User: The target is a helix-turn-helix transcriptional regulator from Pseudomonadota.

Target sequence: MFEQAGTTFTEFVLEQRLLQARKLLGDPRARTRKISDIAHSSGFSDLSYFNRAFRKRFGATPSELREA

Starting antibody Fv, numbered sequentially along each chain: VH: QVQLVQSGAEVKKTGSSVKVSCKASGYNFDELNKHWVRQAPGQALEWMGHFLPVFNHIKYNDKFKGRVTLTVDRSMSTAYMELSSLRSEDTAMYYCKTGNVDLDYWGQGTMVTVSS VL: DIVMTQSPDSLAVSLGERATINCKSSQSLFSSDEKANILTWYQQKPGQPPKLLIYWASTRQSGVPDRFSGSGSGTDFTLTISSLQAEDVAVYYCQNTLRSPYTFGQGTKVEIK

Predicted starting complex, target first:
Amino acid sequence: MFEQAGTTFTEFVLEQRLLQARKLLGDPRARTRKISDIAHSSGFSDLSYFNRAFRKRFGATPSELREA
Amino acid sequence: QVQLVQSGAEVKKTGSSVKVSCKASGYNFDELNKHWVRQAPGQALEWMGHFLPVFNHIKYNDKFKGRVTLTVDRSMSTAYMELSSLRSEDTAMYYCKTGNVDLDYWGQGTMVTVSS
Amino acid sequence: DIVMTQSPDSLAVSLGERATINCKSSQSLFSSDEKANILTWYQQKPGQPPKLLIYWASTRQSGVPDRFSGSGSGTDFTLTISSLQAEDVAVYYCQNTLRSPYTFGQGTKVEIK
């Protein structure tokens, strides 16, 4: 919960979903999972929204993070 | 509030190296992506590279070809940019900045002057 | 590398009049994964670091006055200041933020006529 940021409940849920997606992307065992599967497992139904929200929050798309 | 505080100005000779620090506070350090951007006097901005600490993901602008090294010290909440084999063309203001799309925080800049 | 070219290099505009800055990229900045153009605009005043104005080509950053707007797609983008104010005197940069290296345009200096 963000005390001073004026965060709504919806913003809190988005943050938790993005953190879950980040955790899955960083897991070596998930290296071959499709990004769409990671998004869905994290609670996202719209993949383009997921990719935009992820870049907005973390500075790179999931695909960019996988290009090594 | 996110705050990025950089190390002080440096005067260096050609052929030497410089290491600029960028201490972050007010946010989880691993969640702040660190981009490094420089600007020669009167010139355009130039992206040098980034470090995404959560993923240990580093990318460099190939223009610098191994002269740039980006590192972090998580215990000190500090990012570092080292530029080796300095040339007079490397005289510039060096900025660290957040790389998150809507987090617009910049360090105050570190002037590096390279002379023979 | 994606080359970013701004025009004009400098621009003098009377107070209250419209300023228009163009930015052209050598490759499309449209992301099919994000269904968006990943182009960023900055304002830089003397002695200061740049300040974010617009991201995703047209989304205004929080705290940026609504006289600033971004438009365009693909390879052609525009920053518009609808009614120039004295505090808008600065150099403006576009940046490819689609893929590394995240190259900048050469800058456009805006002055009061």

All structures and binding outcomes here are computed predictions rather than measurements.

How do heavy-chain G99Y and V101Y fare with light-chain I38L and Y102N?

Expert: They rank far lower than the starting design, which remains the baseline. Heavy-chain V101 originally rests against target R55 and K56, while the other mutated residues only graze the target. The variant has no reliable pose. The new tyrosines may crowd the interface, but no single mutation can be blamed.

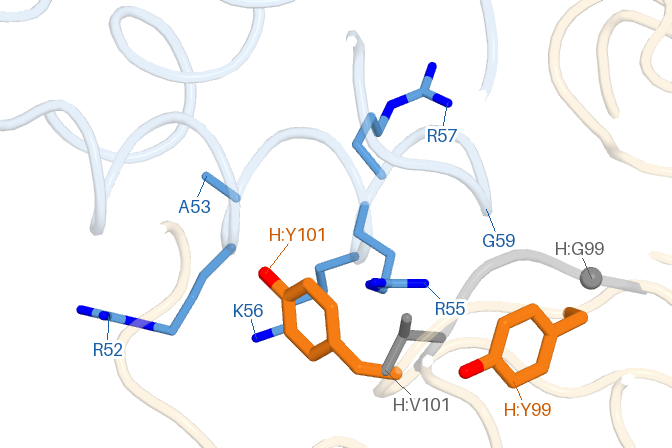
Heavy-chain V101Y and G99Y are laid onto the earlier pose near target R55, K56 and G59, with old side chains gray, new ones orange and target residues blue. In every panel, a dashed line is a polar contact in that particular model; the text follows the consensus of the predictions, so the two can differ.

User: What about heavy-chain E31D and N100L?

Expert: This pair also ranks far lower. In the baseline, E31 forms salt bridges with target R22 and R57, and N100 hydrogen-bonds to the target's R57 backbone. Aspartate has less reach, and leucine's side chain cannot hydrogen-bond. Either could matter, though the variant's placement is too uncertain to tell.

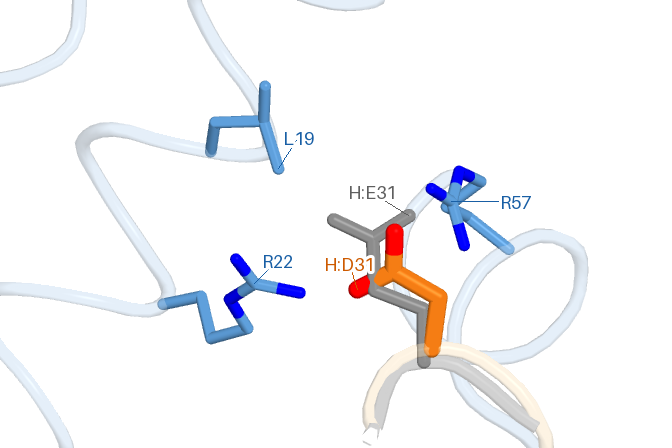
Heavy-chain E31D is laid onto the earlier pose near target L19, R22 and R57.

User: Next come heavy-chain N33Y, F55M and V101Y with light-chain L98Y.

Expert: The design ranks far lower, with no dependable pose. The mutations replace heavy-chain N33, which hydrogen-bonds to the target's F58 backbone, and F55, whose ring lies against target R22, F54 and L65. They also put bulky rings at heavy-chain 101 and light-chain 98, both beside target R55. Their separate effects are unknown.

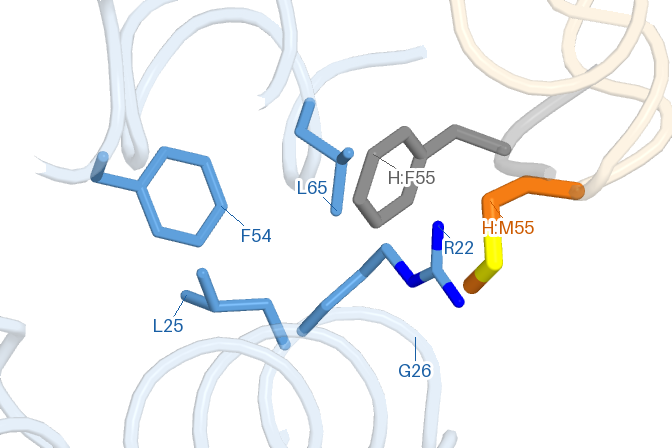
Heavy-chain F55M is shown with target R22, F54 and L65.

User: And heavy-chain D102Y alone?

Expert: It ranks lower. D102, in CDR-H3, sits against target K56 and forms a salt bridge with it. Tyrosine removes the charge and adds bulk, either of which might explain why the model cannot place this variant with confidence.

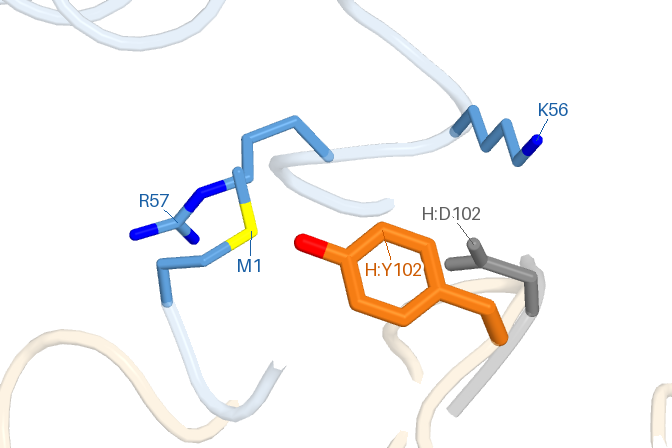
Heavy-chain D102Y is shown with target M1, K56 and R57.

User: What does heavy-chain D30N do?

Expert: It ranks far higher and becomes the baseline. Neither residue at this CDR-H1 position holds a steady target contact. Elsewhere, heavy-chain L52 gains contact with target G59, and V54 with target F58 and L65. Light-chain W56 loses target K56, and light-chain T97 loses its backbone hydrogen bond to target R55. Removing the charge may let the loops settle differently, but the contacts offer no direct explanation.

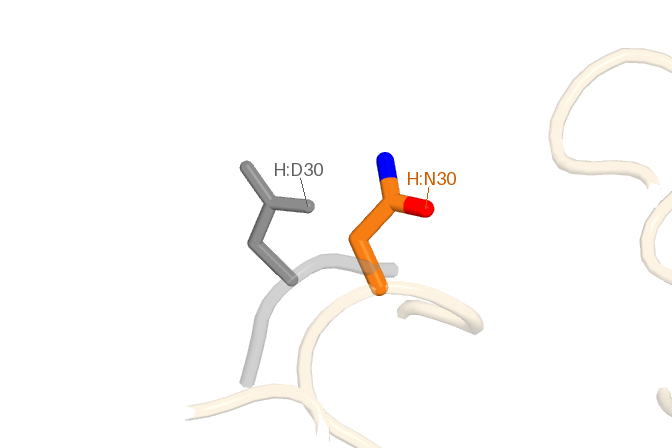
Heavy-chain D30N is shown, with no target residue close enough to draw.

User: How about heavy-chain N33D and L52V with light-chain D33F and K35S?

Expert: That combination ranks far lower and yields no trustworthy pose. In the baseline, light-chain D33 and K35 meet target N51 and S48, heavy-chain L52 covers target G59, and heavy-chain N33 skims target residues 57 to 59. Shortened side chains and a ring at a polar site could disturb both chains' fit.

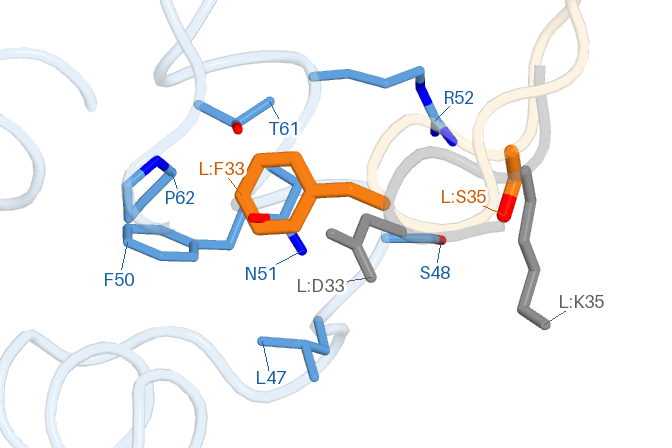
Light-chain D33F and K35S are laid onto the earlier pose near target S48, N51 and R52.

User: What happens with heavy-chain L52K, V54L and V101D plus light-chain I38Y?

Expert: The variant ranks lower, despite new contacts. Heavy-chain K52 hydrogen-bonds to the target's G59 backbone and forms a salt bridge with target E64, while light-chain Y38 leans on target R55. However, heavy-chain 54 loses target R22, and heavy-chain 101 loses target R55. Heavy-chain F55 also shifts from target L25 and G26 toward A60 and A68. The gains apparently fail to offset the losses.

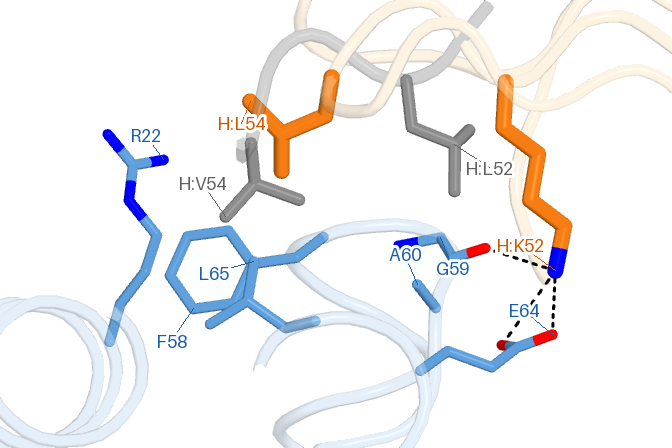
Heavy-chain V54L and L52K are shown with target R22, F58, G59, E64 and L65.

User: And heavy-chain H57P with light-chain D33E, A36N and I38M?

Expert: These rank far lower, and the pose is unresolved. In the baseline, heavy-chain H57 touches target L65, light-chain D33 hydrogen-bonds through its backbone to target N51, and light-chain A36 and I38 only brush target R52 and R55. Proline might distort CDR-H2, but the light-chain mutations could equally be responsible.

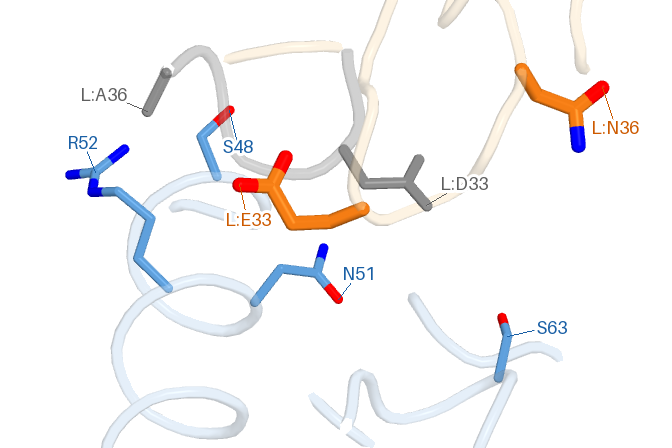
Light-chain D33E and A36N are shown with target S48, N51, R52 and S63.

User: What about heavy-chain F55E and V101Y?

Expert: Together they rank far lower, without a credible pose. F55 nestles against target R22, L25, G26 and L65, a largely nonpolar surface that probably suits glutamate poorly. V101Y has now appeared in three steps that rank far lower, though never alone.

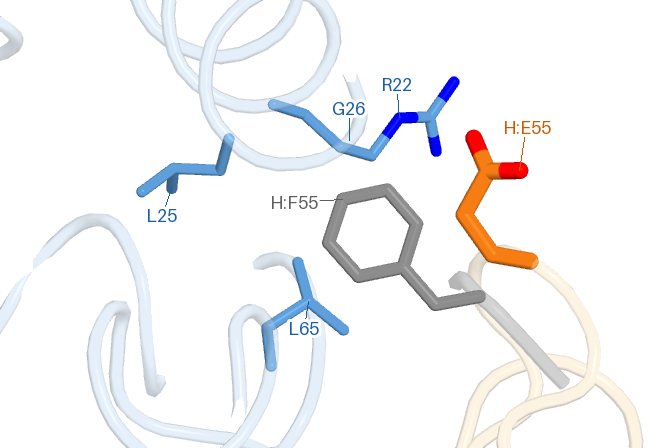
Heavy-chain F55E is shown with target R22, L25, G26 and L65.

User: Now take heavy-chain L52I, V54Q and L103V with light-chain A36V.

Expert: This set ranks higher and is carried forward as the baseline. Where heavy-chain V54 only pressed against target R22, Q54 hydrogen-bonds to it through both side chain and backbone, while staying beside target F58. Light-chain V36 makes fuller contact with target R52 than alanine did.

Heavy-chain I52 loosens its contact with target G59, which heavy-chain N33 and N100 now reach, and heavy-chain 103 stays off the interface. Heavy-chain E31 loses its salt bridge to target R22, and F55 leaves target L25 and G26. Q54 and V36 are plausible contributors, but neither is isolated.

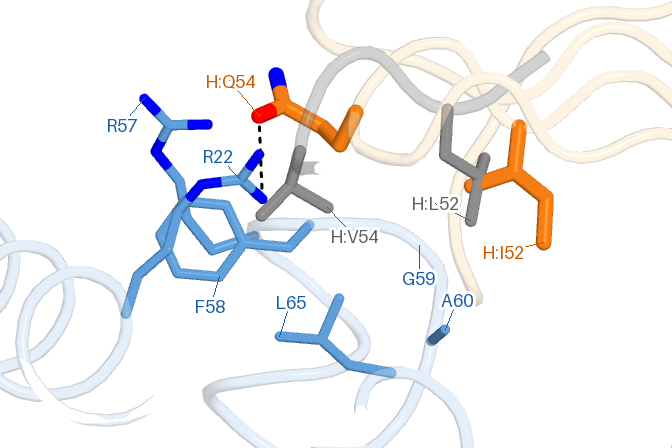
Heavy-chain V54Q and L52I are shown with target R22, F58, G59 and A60.

User: What follows from heavy-chain Q54V and D102E with light-chain E34D and V36A?

Expert: The result ranks lower. The reversions remove the hydrogen bonds from heavy-chain 54 to target R22 and the contact of light-chain 36 with target R52. Heavy-chain E102 touches target K56 without a salt bridge. Light-chain D34 keeps the salt bridge to target R55 but no longer reaches target N51 or T61, and neighboring D33 loses its hydrogen bond to target S63.

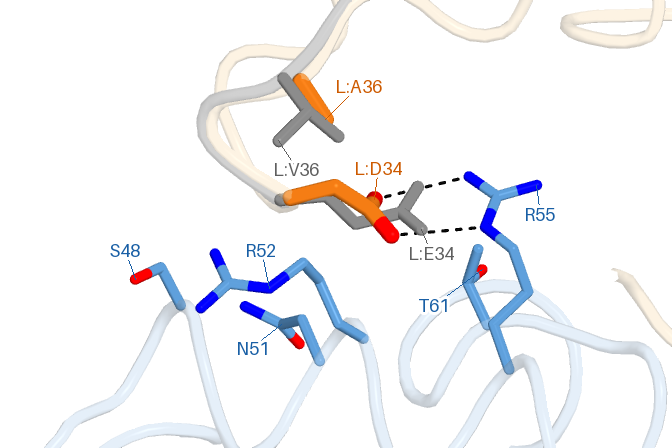
Light-chain E34D and V36A are shown with target N51, R52, R55 and T61.

User: And heavy-chain D102E by itself?

Expert: It ranks about the same, so the baseline keeps D102. Glutamate stays against target K56 but loses the salt bridge, suggesting that this exact pairing is dispensable. The previous step's drop therefore probably involves its other mutations.

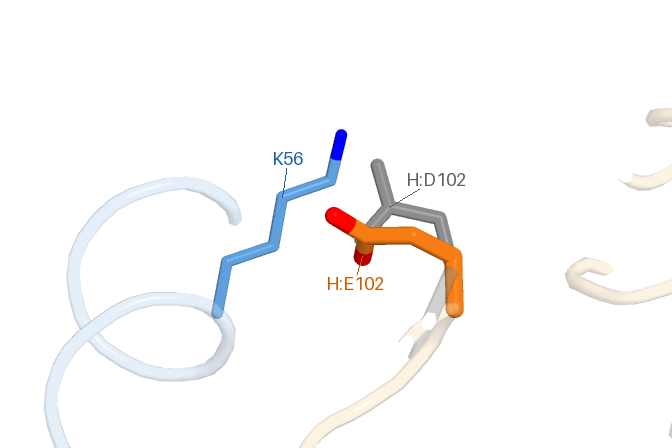
Heavy-chain D102E is shown with target K56.

User: How does heavy-chain I52M fare?

Expert: The ranking is essentially unchanged, and I52 stays. Isoleucine lightly touches target F58, G59 and A60, and methionine is similarly loose against G59, A60 and L65. Either hydrophobic side chain seems tolerated.

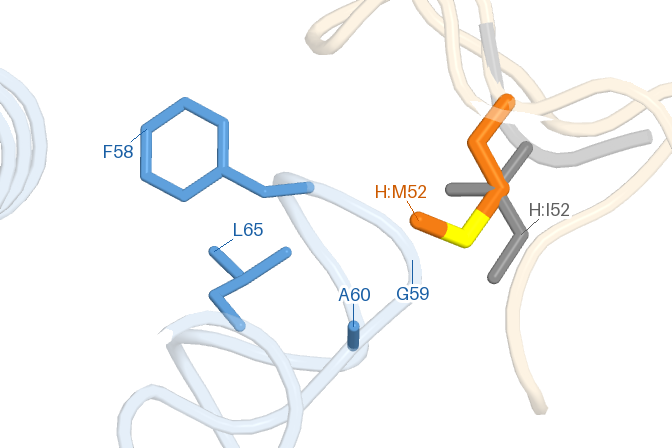
Heavy-chain I52M is shown with target F58, G59, A60 and L65.

User: What does heavy-chain D102Y do on this baseline?

Expert: Here it ranks far lower. Tyrosine still touches target K56, but the salt bridge disappears. Heavy-chain N100 also loses its hydrogen bond to the target's K56 backbone, and heavy-chain N33 loses some contact with target G59. Since glutamate is tolerated without the bridge, the likelier problem is the ring's bulk or the missing negative charge.

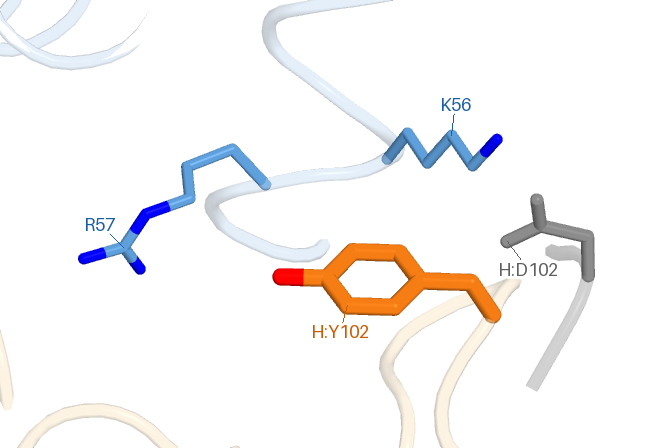
Heavy-chain D102Y is shown with target K56 and R57.

User: What about heavy-chain H57M with light-chain T97Q?

Expert: The pair ranks higher and becomes the baseline. Heavy-chain M57 settles against target A68, which histidine only grazed, and heavy-chain I52 gains firmer contact with target G59. Light-chain 97 has no steady target contact before or after. Flexible, nonpolar methionine may suit the alanine better, although an indirect effect of T97Q remains possible.

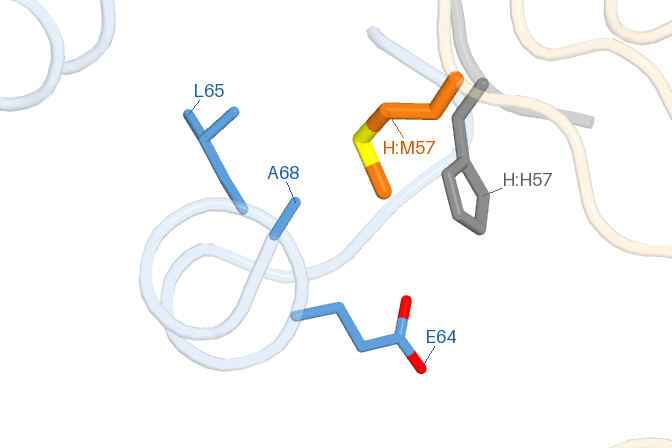
Heavy-chain H57M is shown with target E64, L65 and A68.

User: Which design is best overall, and what does this target want?

Expert: The best carries heavy-chain D30N, L52I, V54Q, H57M and L103V with light-chain A36V and T97Q. It ranks far higher than the start, and its predicted interface is confident.

Final sequence: VH: QVQLVQSGAEVKKTGSSVKVSCKASGYNFNELNKHWVRQAPGQALEWMGHFIPQFNMIKYNDKFKGRVTLTVDRSMSTAYMELSSLRSEDTAMYYCKTGNVDVDYWGQGTMVTVSS VL: DIVMTQSPDSLAVSLGERATINCKSSQSLFSSDEKVNILTWYQQKPGQPPKLLIYWASTRQSGVPDRFSGSGSGTDFTLTISSLQAEDVAVYYCQNQLRSPYTFGQGTKVEIK

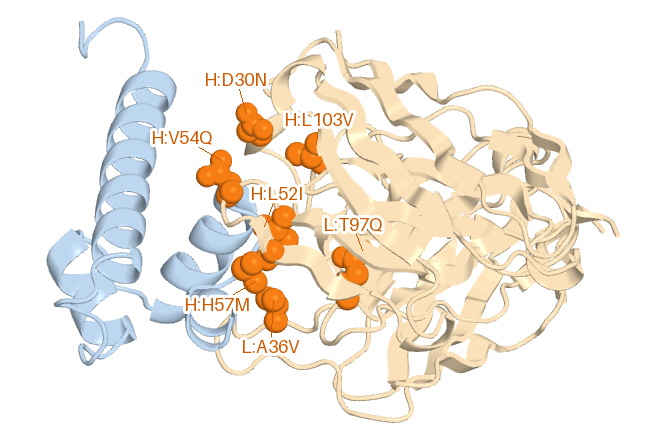
The final complex shows the target in pale blue and the binder in pale orange, with side chains that differ from the start as orange spheres.

The predictions favor acidic side chains facing the target's basic helix: heavy-chain E31 at R57, heavy-chain aspartate or glutamate 102 at K56, and light-chain E34 at R55. Compact heavy-chain V101 and light-chain V36 fit against target R55, K56 and R52, with light-chain W56 alongside. Light-chain D33 and K35 cover target N51, S63 and S48.

In CDR-H2, the favored design has aromatic F55 against target R22, F54, F58, A60 and L65, polar Q54 bonding to target R22, and hydrophobic residues at 52 and 57 beside target G59 and A68. Heavy-chain N33 and N100 supply hydrogen bonds to the target backbone. At heavy-chain 30, neutral asparagine is preferred to aspartate, despite making no steady contact.

The clearest thing to avoid is tyrosine at heavy-chain 102. Tyrosine at heavy-chain 101, replacing heavy-chain F55 and altering light-chain D33 or E34 also look unfavorable, though that evidence comes only from combined mutations.